Substitutions in a minibinder against an Albugo hydrolase

The target was the oxidized purine nucleoside triphosphate hydrolase of Albugo.

Target sequence: MRILDSKWRNVPQRVFTLAILTREGICKEVLLGMKKRGFGRGKWNGFGGKVEVSDVSIVAAAAREVYEETMIQVNEEDLLPHGTLYFTFEGSEGVMQMHVFATSKMRGEGVETEEMRPEWFEEKSIPYDEMWSDDRFWLPRVLCGECVDGHFHFACDEKTILYQNLRFFDRSENCSQ

Starting binder sequence: SLTPEERKAAAKVVMDNGPGGSAKEMVGQALKLDLEKEDIDSLEDVLKMAEKSSLKNEPATQRLIAKLRAELEKRRAQ

Co-folded model of the target and the binder:
Amino acid sequence: MRILDSKWRNVPQRVFTLAILTREGICKEVLLGMKKRGFGRGKWNGFGGKVEVSDVSIVAAAAREVYEETMIQVNEEDLLPHGTLYFTFEGSEGVMQMHVFATSKMRGEGVETEEMRPEWFEEKSIPYDEMWSDDRFWLPRVLCGECVDGHFHFACDEKTILYQNLRFFDRSENCSQ
Amino acid sequence: SLTPEERKAAAKVVMDNGPGGSAKEMVGQALKLDLEKEDIDSLEDVLKMAEKSSLKNEPATQRLIAKLRAELEKRRAQ
């Protein structure tokens, strides 16, 4: 893969998942969660987490995280890969490697907890101003079915993108270069 | 209050132990972490992540842990 500059390819990678749960209504909707308390609260996100040593695969971690955060059950085979996003930060040496998945096949409803409030948003009403600043550049196209490989380099102010490099492609072409 | 090295340590700890969907904002927040502006729940979260990290014995991480504990003790005394 050429999306990540050579200076970052040899830096330790931390692997994460992000699952985009969708449903069809009058318009396509996406389920997002608001972290309600603690460090990192106050923004809407998709569902996911760190791939742990005990996870048998990245997609297994994605399914596990969806259930832990929402009580919604998804089958691994229904989590379609939508590419990989890399995040780097001015002043940090690590790379976040985030594997993006999407599915419209799920069992159960999102359950609000003390930690997280799930909510369905119509695509046109997605609250990008209350999400991280990168989401508006890739999420709309993933919701249209495209895959993305990308790198975002953030300033230390957590919202300024110092540079970005994105490549969109169809799943049948190549989801892993 | 935190040095640049201690903020980098916070970011590494968060990257290792943070939840996935919000992990990127947590790394960014850690790089500018201001102990006096964070609420108690946030300080406890970062402390827990630092104490469970494989990096916990690194000097910068130990200084971070000490400063987090001191700030939490100060707040609990008030």

All structures and binding outcomes described here were computed, and none was measured.

1. The first step combined G20N, D39E and D45S. In the binder, Gly20 made a backbone hydrogen bond with target Gly48, Asp39 paired with target Arg41, and Asp45 lay against target Phe39, bonding to its backbone. The predicted hold on the target loosened, so the starting binder remained the working design. Glu39 kept the salt bridge, but Asn20 and Ser45 only grazed the target, and their lost hydrogen bonds may explain the decline.

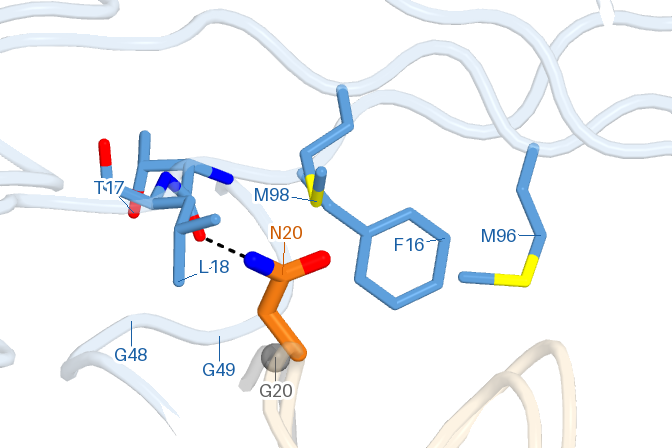
G20N near target Gly48 and Gly49, with the old side chain in gray, the new one in orange and target residues in blue. Dashes in these pictures mark polar contacts in a single prediction; the description keeps to bonds found in a majority of the models.

2. K24N replaced a second-helix lysine that lay against target Phe87, Met96 and Trp132 and formed salt bridges with Asp134 and Asp135. The variant likely ranked below the working design as a binder and was dropped. Asn24 hydrogen-bonded to target Asp134 but lost Trp132 and both salt bridges. The site seemed to need a long chain carrying positive charge past the aromatic rings to the acidic pair.

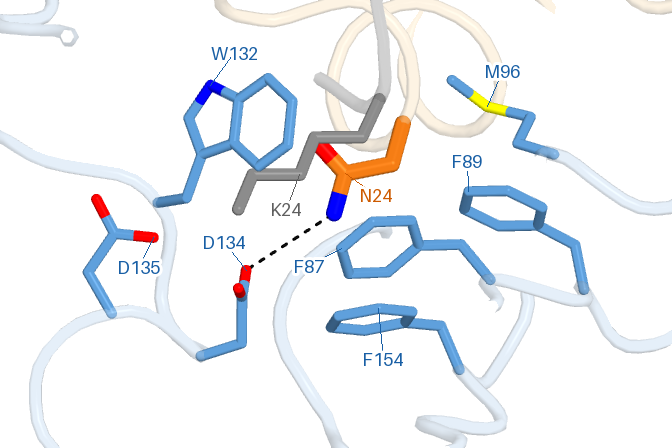
K24N among target Phe87, Trp132, Asp134 and Asp135.

3. K32N replaced a binder lysine that bonded to the backbone of target Asp157 and formed a salt bridge with Glu158. With this substitution, the hold was expected to tighten, and it entered the working design. Asn32 hydrogen-bonded to the backbone of target Cys156 instead. A short amide may have suited this loop better than a flexible lysine, whose exposed salt bridge was perhaps worth little.

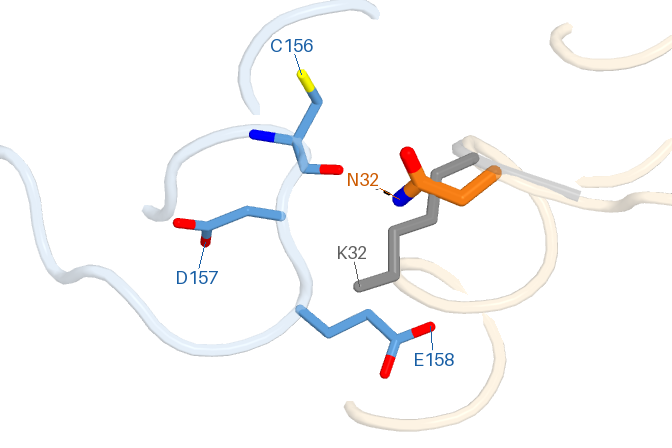
K32N beside target Cys156, Asp157 and Glu158.

4. G18W, A23V and K24N came together. Binder Gly18 grazed target Phe16 and Lys50, Ala23 rested on target Phe16 and Met96, and Lys24 reached the target's acidic pair. So edited, the binder was predicted to bind much less strongly and was set aside. Trp18 met target Phe16 and Val23 shifted toward target Phe87, but Asn24 again lacked the salt bridges. That loss probably contributed, and the added bulk may have compounded it.

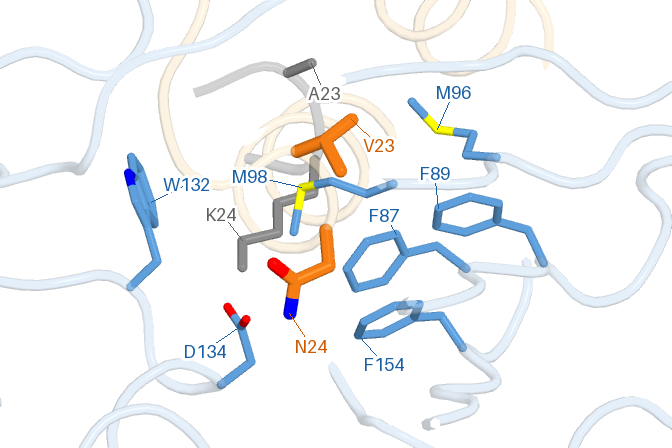
K24N and A23V near target Phe87, Met96, Asp134 and Phe154.

5. S22N, L33A and D39V altered three binder loop residues. Ser22 lay just within reach of target Lys35, Gly40 and Asn45, Leu33 rested on target Phe39, and Asp39 paired with target Arg41. The set probably impaired binding severely and was discarded. No reliable complex could be modelled, so the cause remained uncertain, although valine could not have kept the salt bridge.

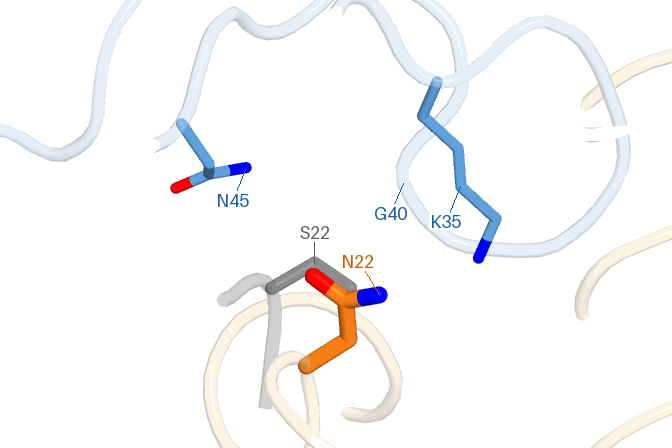
S22N near target Lys35, Gly40 and Asn45.

6. K12E, G28A and V46L changed one residue in each binder helix. Lys12 skimmed target Glu93, Gly28 skimmed target Phe89, Cys156 and Glu158, and Val46 rested on target Phe39. The modelled hold tightened, and all three were carried forward. Glu12 formed a salt bridge with target Arg14 and hydrogen bonds to Ser92 and the backbone of Glu93 and Gly94. Ala28 packed against target Trp132 and Glu158, while Leu46 only brushed Phe39. Better charge matching and a helix-favoring methyl group were plausible causes, though neither was isolated.

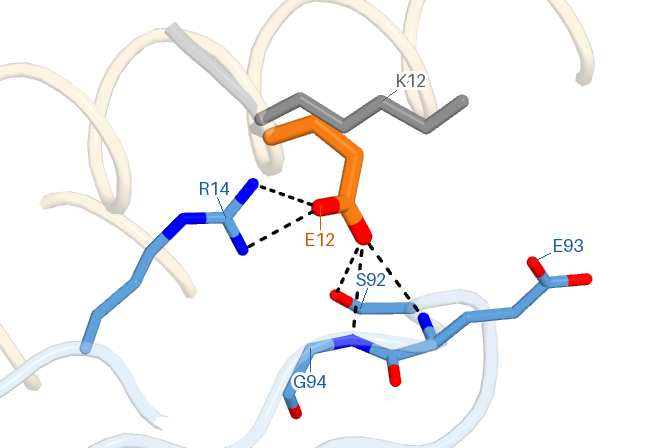
K12E with target Arg14, Ser92, Glu93 and Gly94.

7. V14I, G21S and A30G followed. Binder Val14 and Ala30 both touched target Phe39, and Gly21 made a backbone hydrogen bond with target Gly48. The variant was predicted to rank below the working design and was not kept. Ile14 preserved its contact and Ser21 added a bond to the backbone of target Gly46, but Gly30 nearly lost Phe39. Weaker packing and a glycine within the helix may have outweighed the new bond.

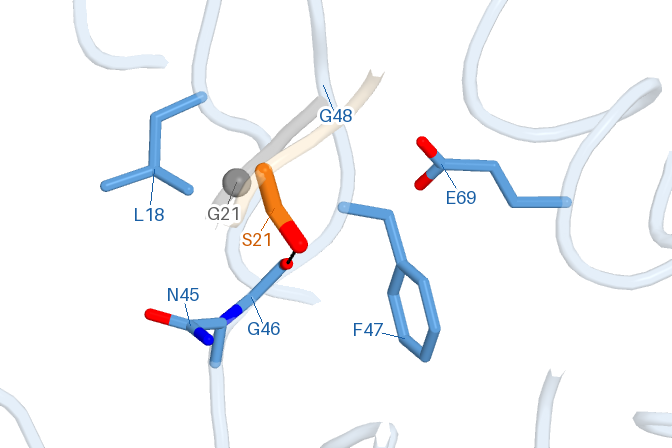
G21S beside target Gly46, Phe47 and Gly48.

8. This step joined A23V, Q29S and D39E. Binder Ala23 touched target Phe16 and Met96, Gln29 lay on target Phe39 and bonded to the Gly40 backbone, and Asp39 paired with target Arg41. With these present, the hold was expected to loosen, and they were rejected. Val23 and Glu39 kept the same partners, whereas Ser29 traded Gly40 for a hydrogen bond to target Glu158. Serine's shorter reach was one possible cause.

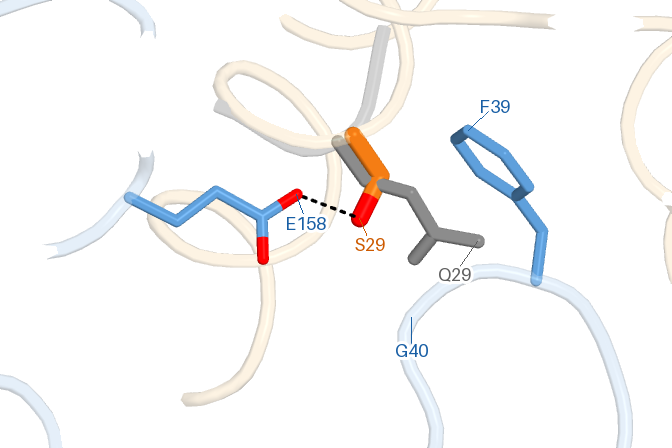
Q29S with target Phe39, Gly40 and Glu158.

9. E25Q neutralized a binder glutamate that packed against target Lys43 and Trp132 and hydrogen-bonded to Asn45. The edited binder was predicted to bind about as strongly, and the working design stood. Gln25 lost the bond to Asn45 but kept the packing and added target Gly40, suggesting that negative charge was dispensable here.

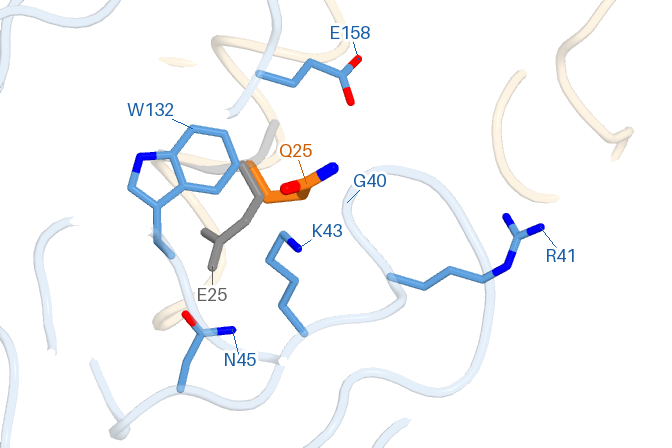
E25Q among target Gly40, Lys43, Asn45 and Trp132.

10. E25R was combined with D41S and M49A. Binder Glu25 sat against target Lys43 and Trp132, Asp41 formed a salt bridge with target Arg37, and Met49 grazed target Phe39. The set probably made little difference to binding and was not adopted. Arg25 kept the packing and bonded to the backbone of target Arg41, Ser41 bonded to that of target Gly38, and Ala49 made no lasting contact. Unless opposing effects cancelled, position 25 tolerated either charge and the Arg37 salt bridge was expendable.

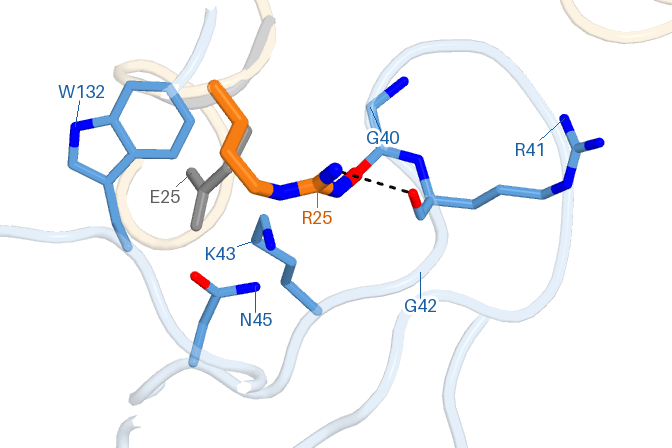
E25R near target Gly40, Arg41, Lys43 and Trp132.

11. G21D, N32Y and E38R were made together. Binder Gly21 and Asn32 bonded to the target backbone at Gly48 and Cys156, respectively, and Glu38 brushed target Phe39. The computed hold loosened sharply, and the variant was dropped. Both backbone bonds survived and Arg38 had no stable partner, but Asp21 lay close to target Glu69. Repulsion between these acids was a plausible contributor.

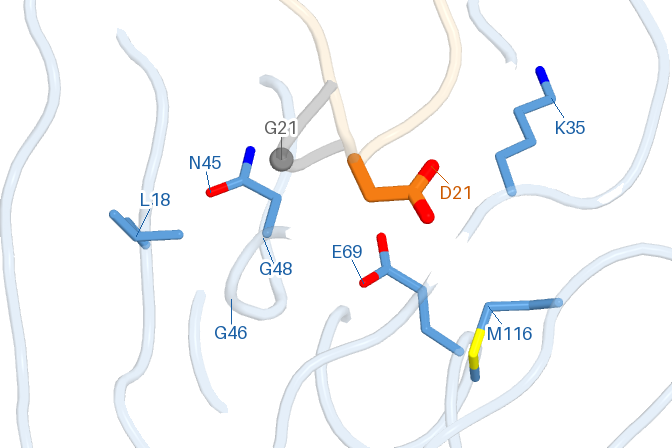
G21D near target Gly48 and Glu69.

12. M26F, A28V and N32K all fell in the second helix. Binder Met26 touched target Phe39 and Gly40, Ala28 touched target Trp132 and Glu158, and Asn32 bonded to target Cys156. The variant likely ranked far below the working design as a binder and was discarded. Phe26 and Val28 reached more target residues, which may have reflected crowding. Lys32 lost the backbone bond, consistent with the preference for asparagine in step 3.

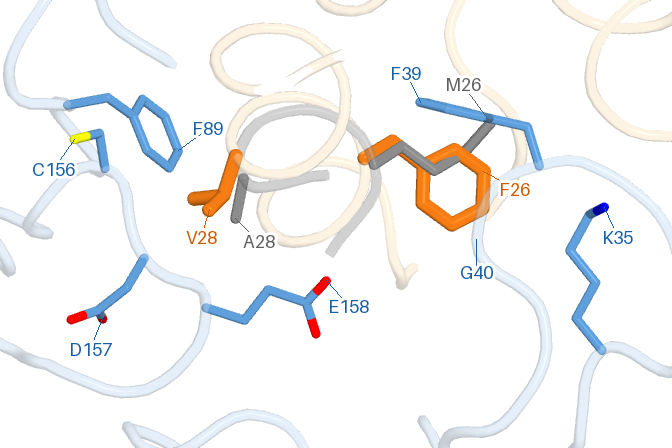
A28V and M26F with target Lys35, Phe39, Phe89 and Glu158.

13. N32G, E38L and D41E altered the binder residues that bonded to target Cys156, grazed Phe39 and paired with Arg37, respectively. With these in place, the hold was predicted to loosen, and the working design was retained. Leu38 settled against target Phe39 and Glu41 kept the salt bridge, but Gly32 had no persistent contact. Loss of the asparagine's hydrogen bond was again a likely factor.

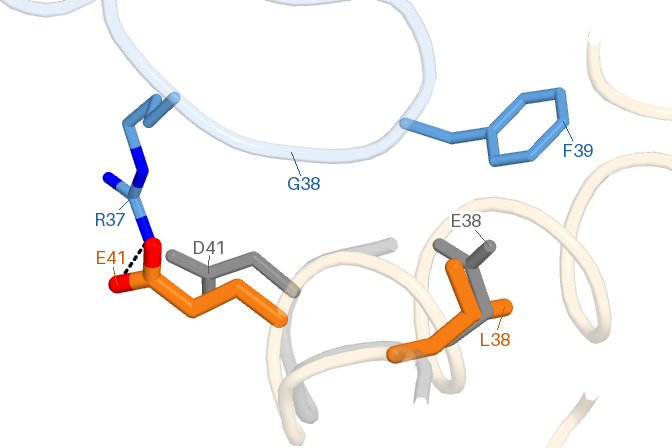
D41E and E38L beside target Arg37, Gly38 and Phe39.

14. L55K replaced a binder loop leucine that only skimmed target Arg14. The edited binder was expected to bind about as strongly, and the substitution was not taken up at this step. Lys55 brought a like charge near Arg14, apparently at little cost, perhaps because a peripheral lysine could turn toward solvent.

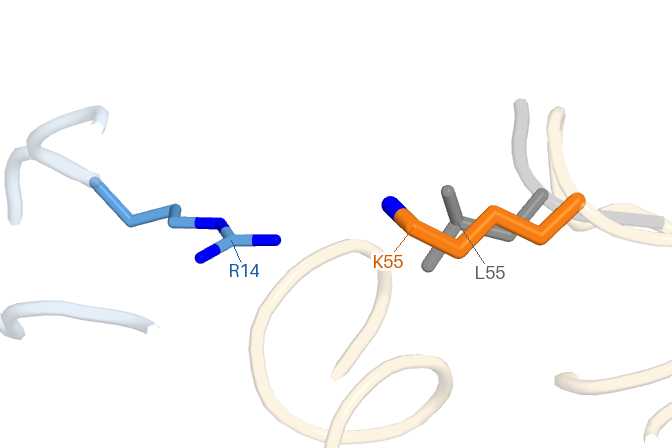
L55K near target Arg14.

15. M15E, L33M and D45L came next. Binder Met15 packed against target Arg14, Phe89 and Gly94, and Leu33 grazed target Phe39. Binder Asp45 paired with target Lys35 and bonded to the Phe39 backbone. The set probably impaired binding greatly and was rejected. The modelling gave no dependable complex, but a charge in a partly nonpolar site and the removal of Asp45's polar bonds were both possible causes.

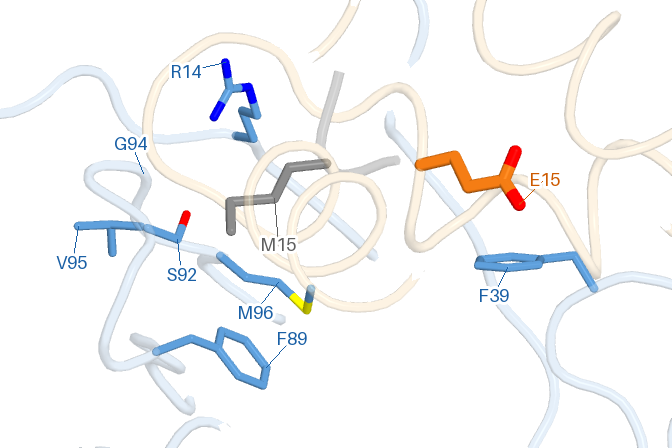
M15E laid onto the working design's pose, near target Arg14, Phe89, Gly94 and Met96.

16. K24P, E25S and N32K were combined. Binder Lys24 paired with target Asp134 and Asp135, Glu25 bonded to target Asn45, and Asn32 bonded to target Cys156. The predicted hold loosened, and none was kept. Pro24 still touched target Phe87 and Trp132, and Ser25 still touched Lys43 and Trp132, but all those polar links vanished. The losses at positions 24 and 32 probably mattered most, given steps 2, 3 and 9.

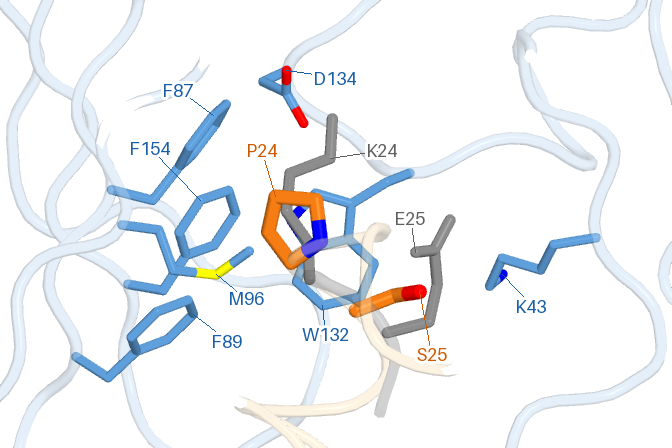
K24P and E25S among target Lys43, Phe87, Trp132 and Asp134.

17. M26K, Q29W and S42K changed three binder residues lying against target Phe39. Gln29 also bonded to the target backbone at Gly40, and Ser42 to that at Gly38 and Phe39. The variant was predicted to rank far below the working design and was set aside. It could not be placed reliably on the target. Two lysines and a bulky ring may have fitted poorly against a closely held loop already bearing Arg37 and Arg41.

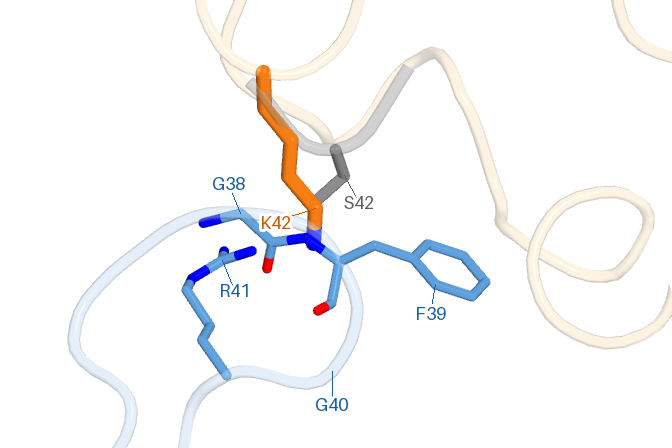
S42K laid onto the working design's pose, beside target Gly38, Phe39, Gly40 and Arg41.

18. M15L was combined with E25Q and L55K. Binder Met15 touched target Arg14, Phe89 and Gly94, Glu25 bonded to target Asn45, and Leu55 skimmed Arg14. With all three present, the hold was expected to tighten, and the variant became the working design. Leu15 exchanged target Phe89 for Met96, Gln25 bonded to the backbone of target Gly40 and Arg41, and Lys55 remained near Arg14. Since E25Q and L55K had each been about neutral alone, the leucine's fit was a plausible source of the gain, although a joint effect could not be excluded.

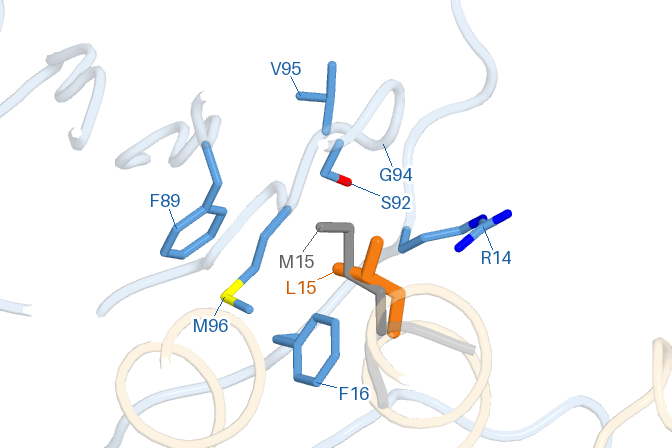
M15L among target Arg14, Phe89, Gly94 and Met96.

The best design overall carried K12E, M15L, E25Q, G28A, K32N, V46L and L55K. It was predicted to bind far better than the starting binder, and its interface was modelled with confidence.

Final binder sequence: SLTPEERKAAAEVVLDNGPGGSAKQMVAQALNLDLEKEDIDSLEDLLKMAEKSSKKNEPATQRLIAKLRAELEKRRAQ

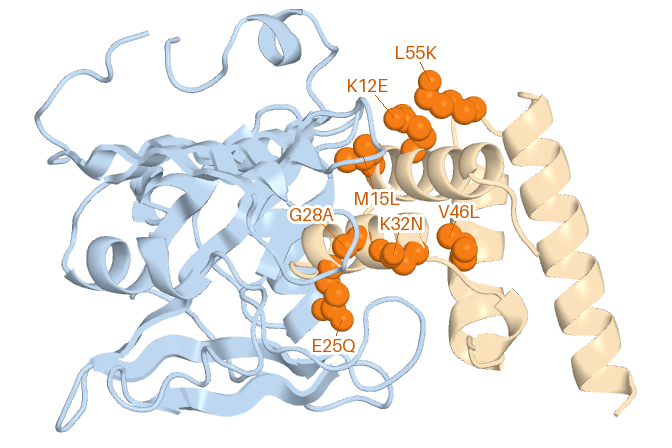
The final complex, with the target in pale blue, the binder in pale orange and the side chains that differ from the start as orange spheres.

The predictions favored a binder anchored by its second helix. The clearest preferences, each isolated by a single substitution, were for Lys24 reaching past target Phe87 and Trp132 to Asp134 and Asp135, and for Asn32 bonding to the backbone of target Cys156. Position 25 accepted several long polar side chains, and position 55 appeared permissive.

The other preferences rested on combined substitutions and were less certain. The predictions favored acidic Glu12 near target Arg14, nonpolar Leu15 against target Met96, small alanines at binder positions 23, 28 and 30, and glycines at 20 and 21 beside target Gly48. They also favored enclosing the loop around target Phe39 with binder Met26, Gln29, Ser42 and Asp45, which together supplied packing and hydrogen bonds to its backbone. They argued against acids at binder positions 15 and 21, bulky or positive replacements at 26, 29 and 42, and giving up the polar bonds at 24, 32 and 45.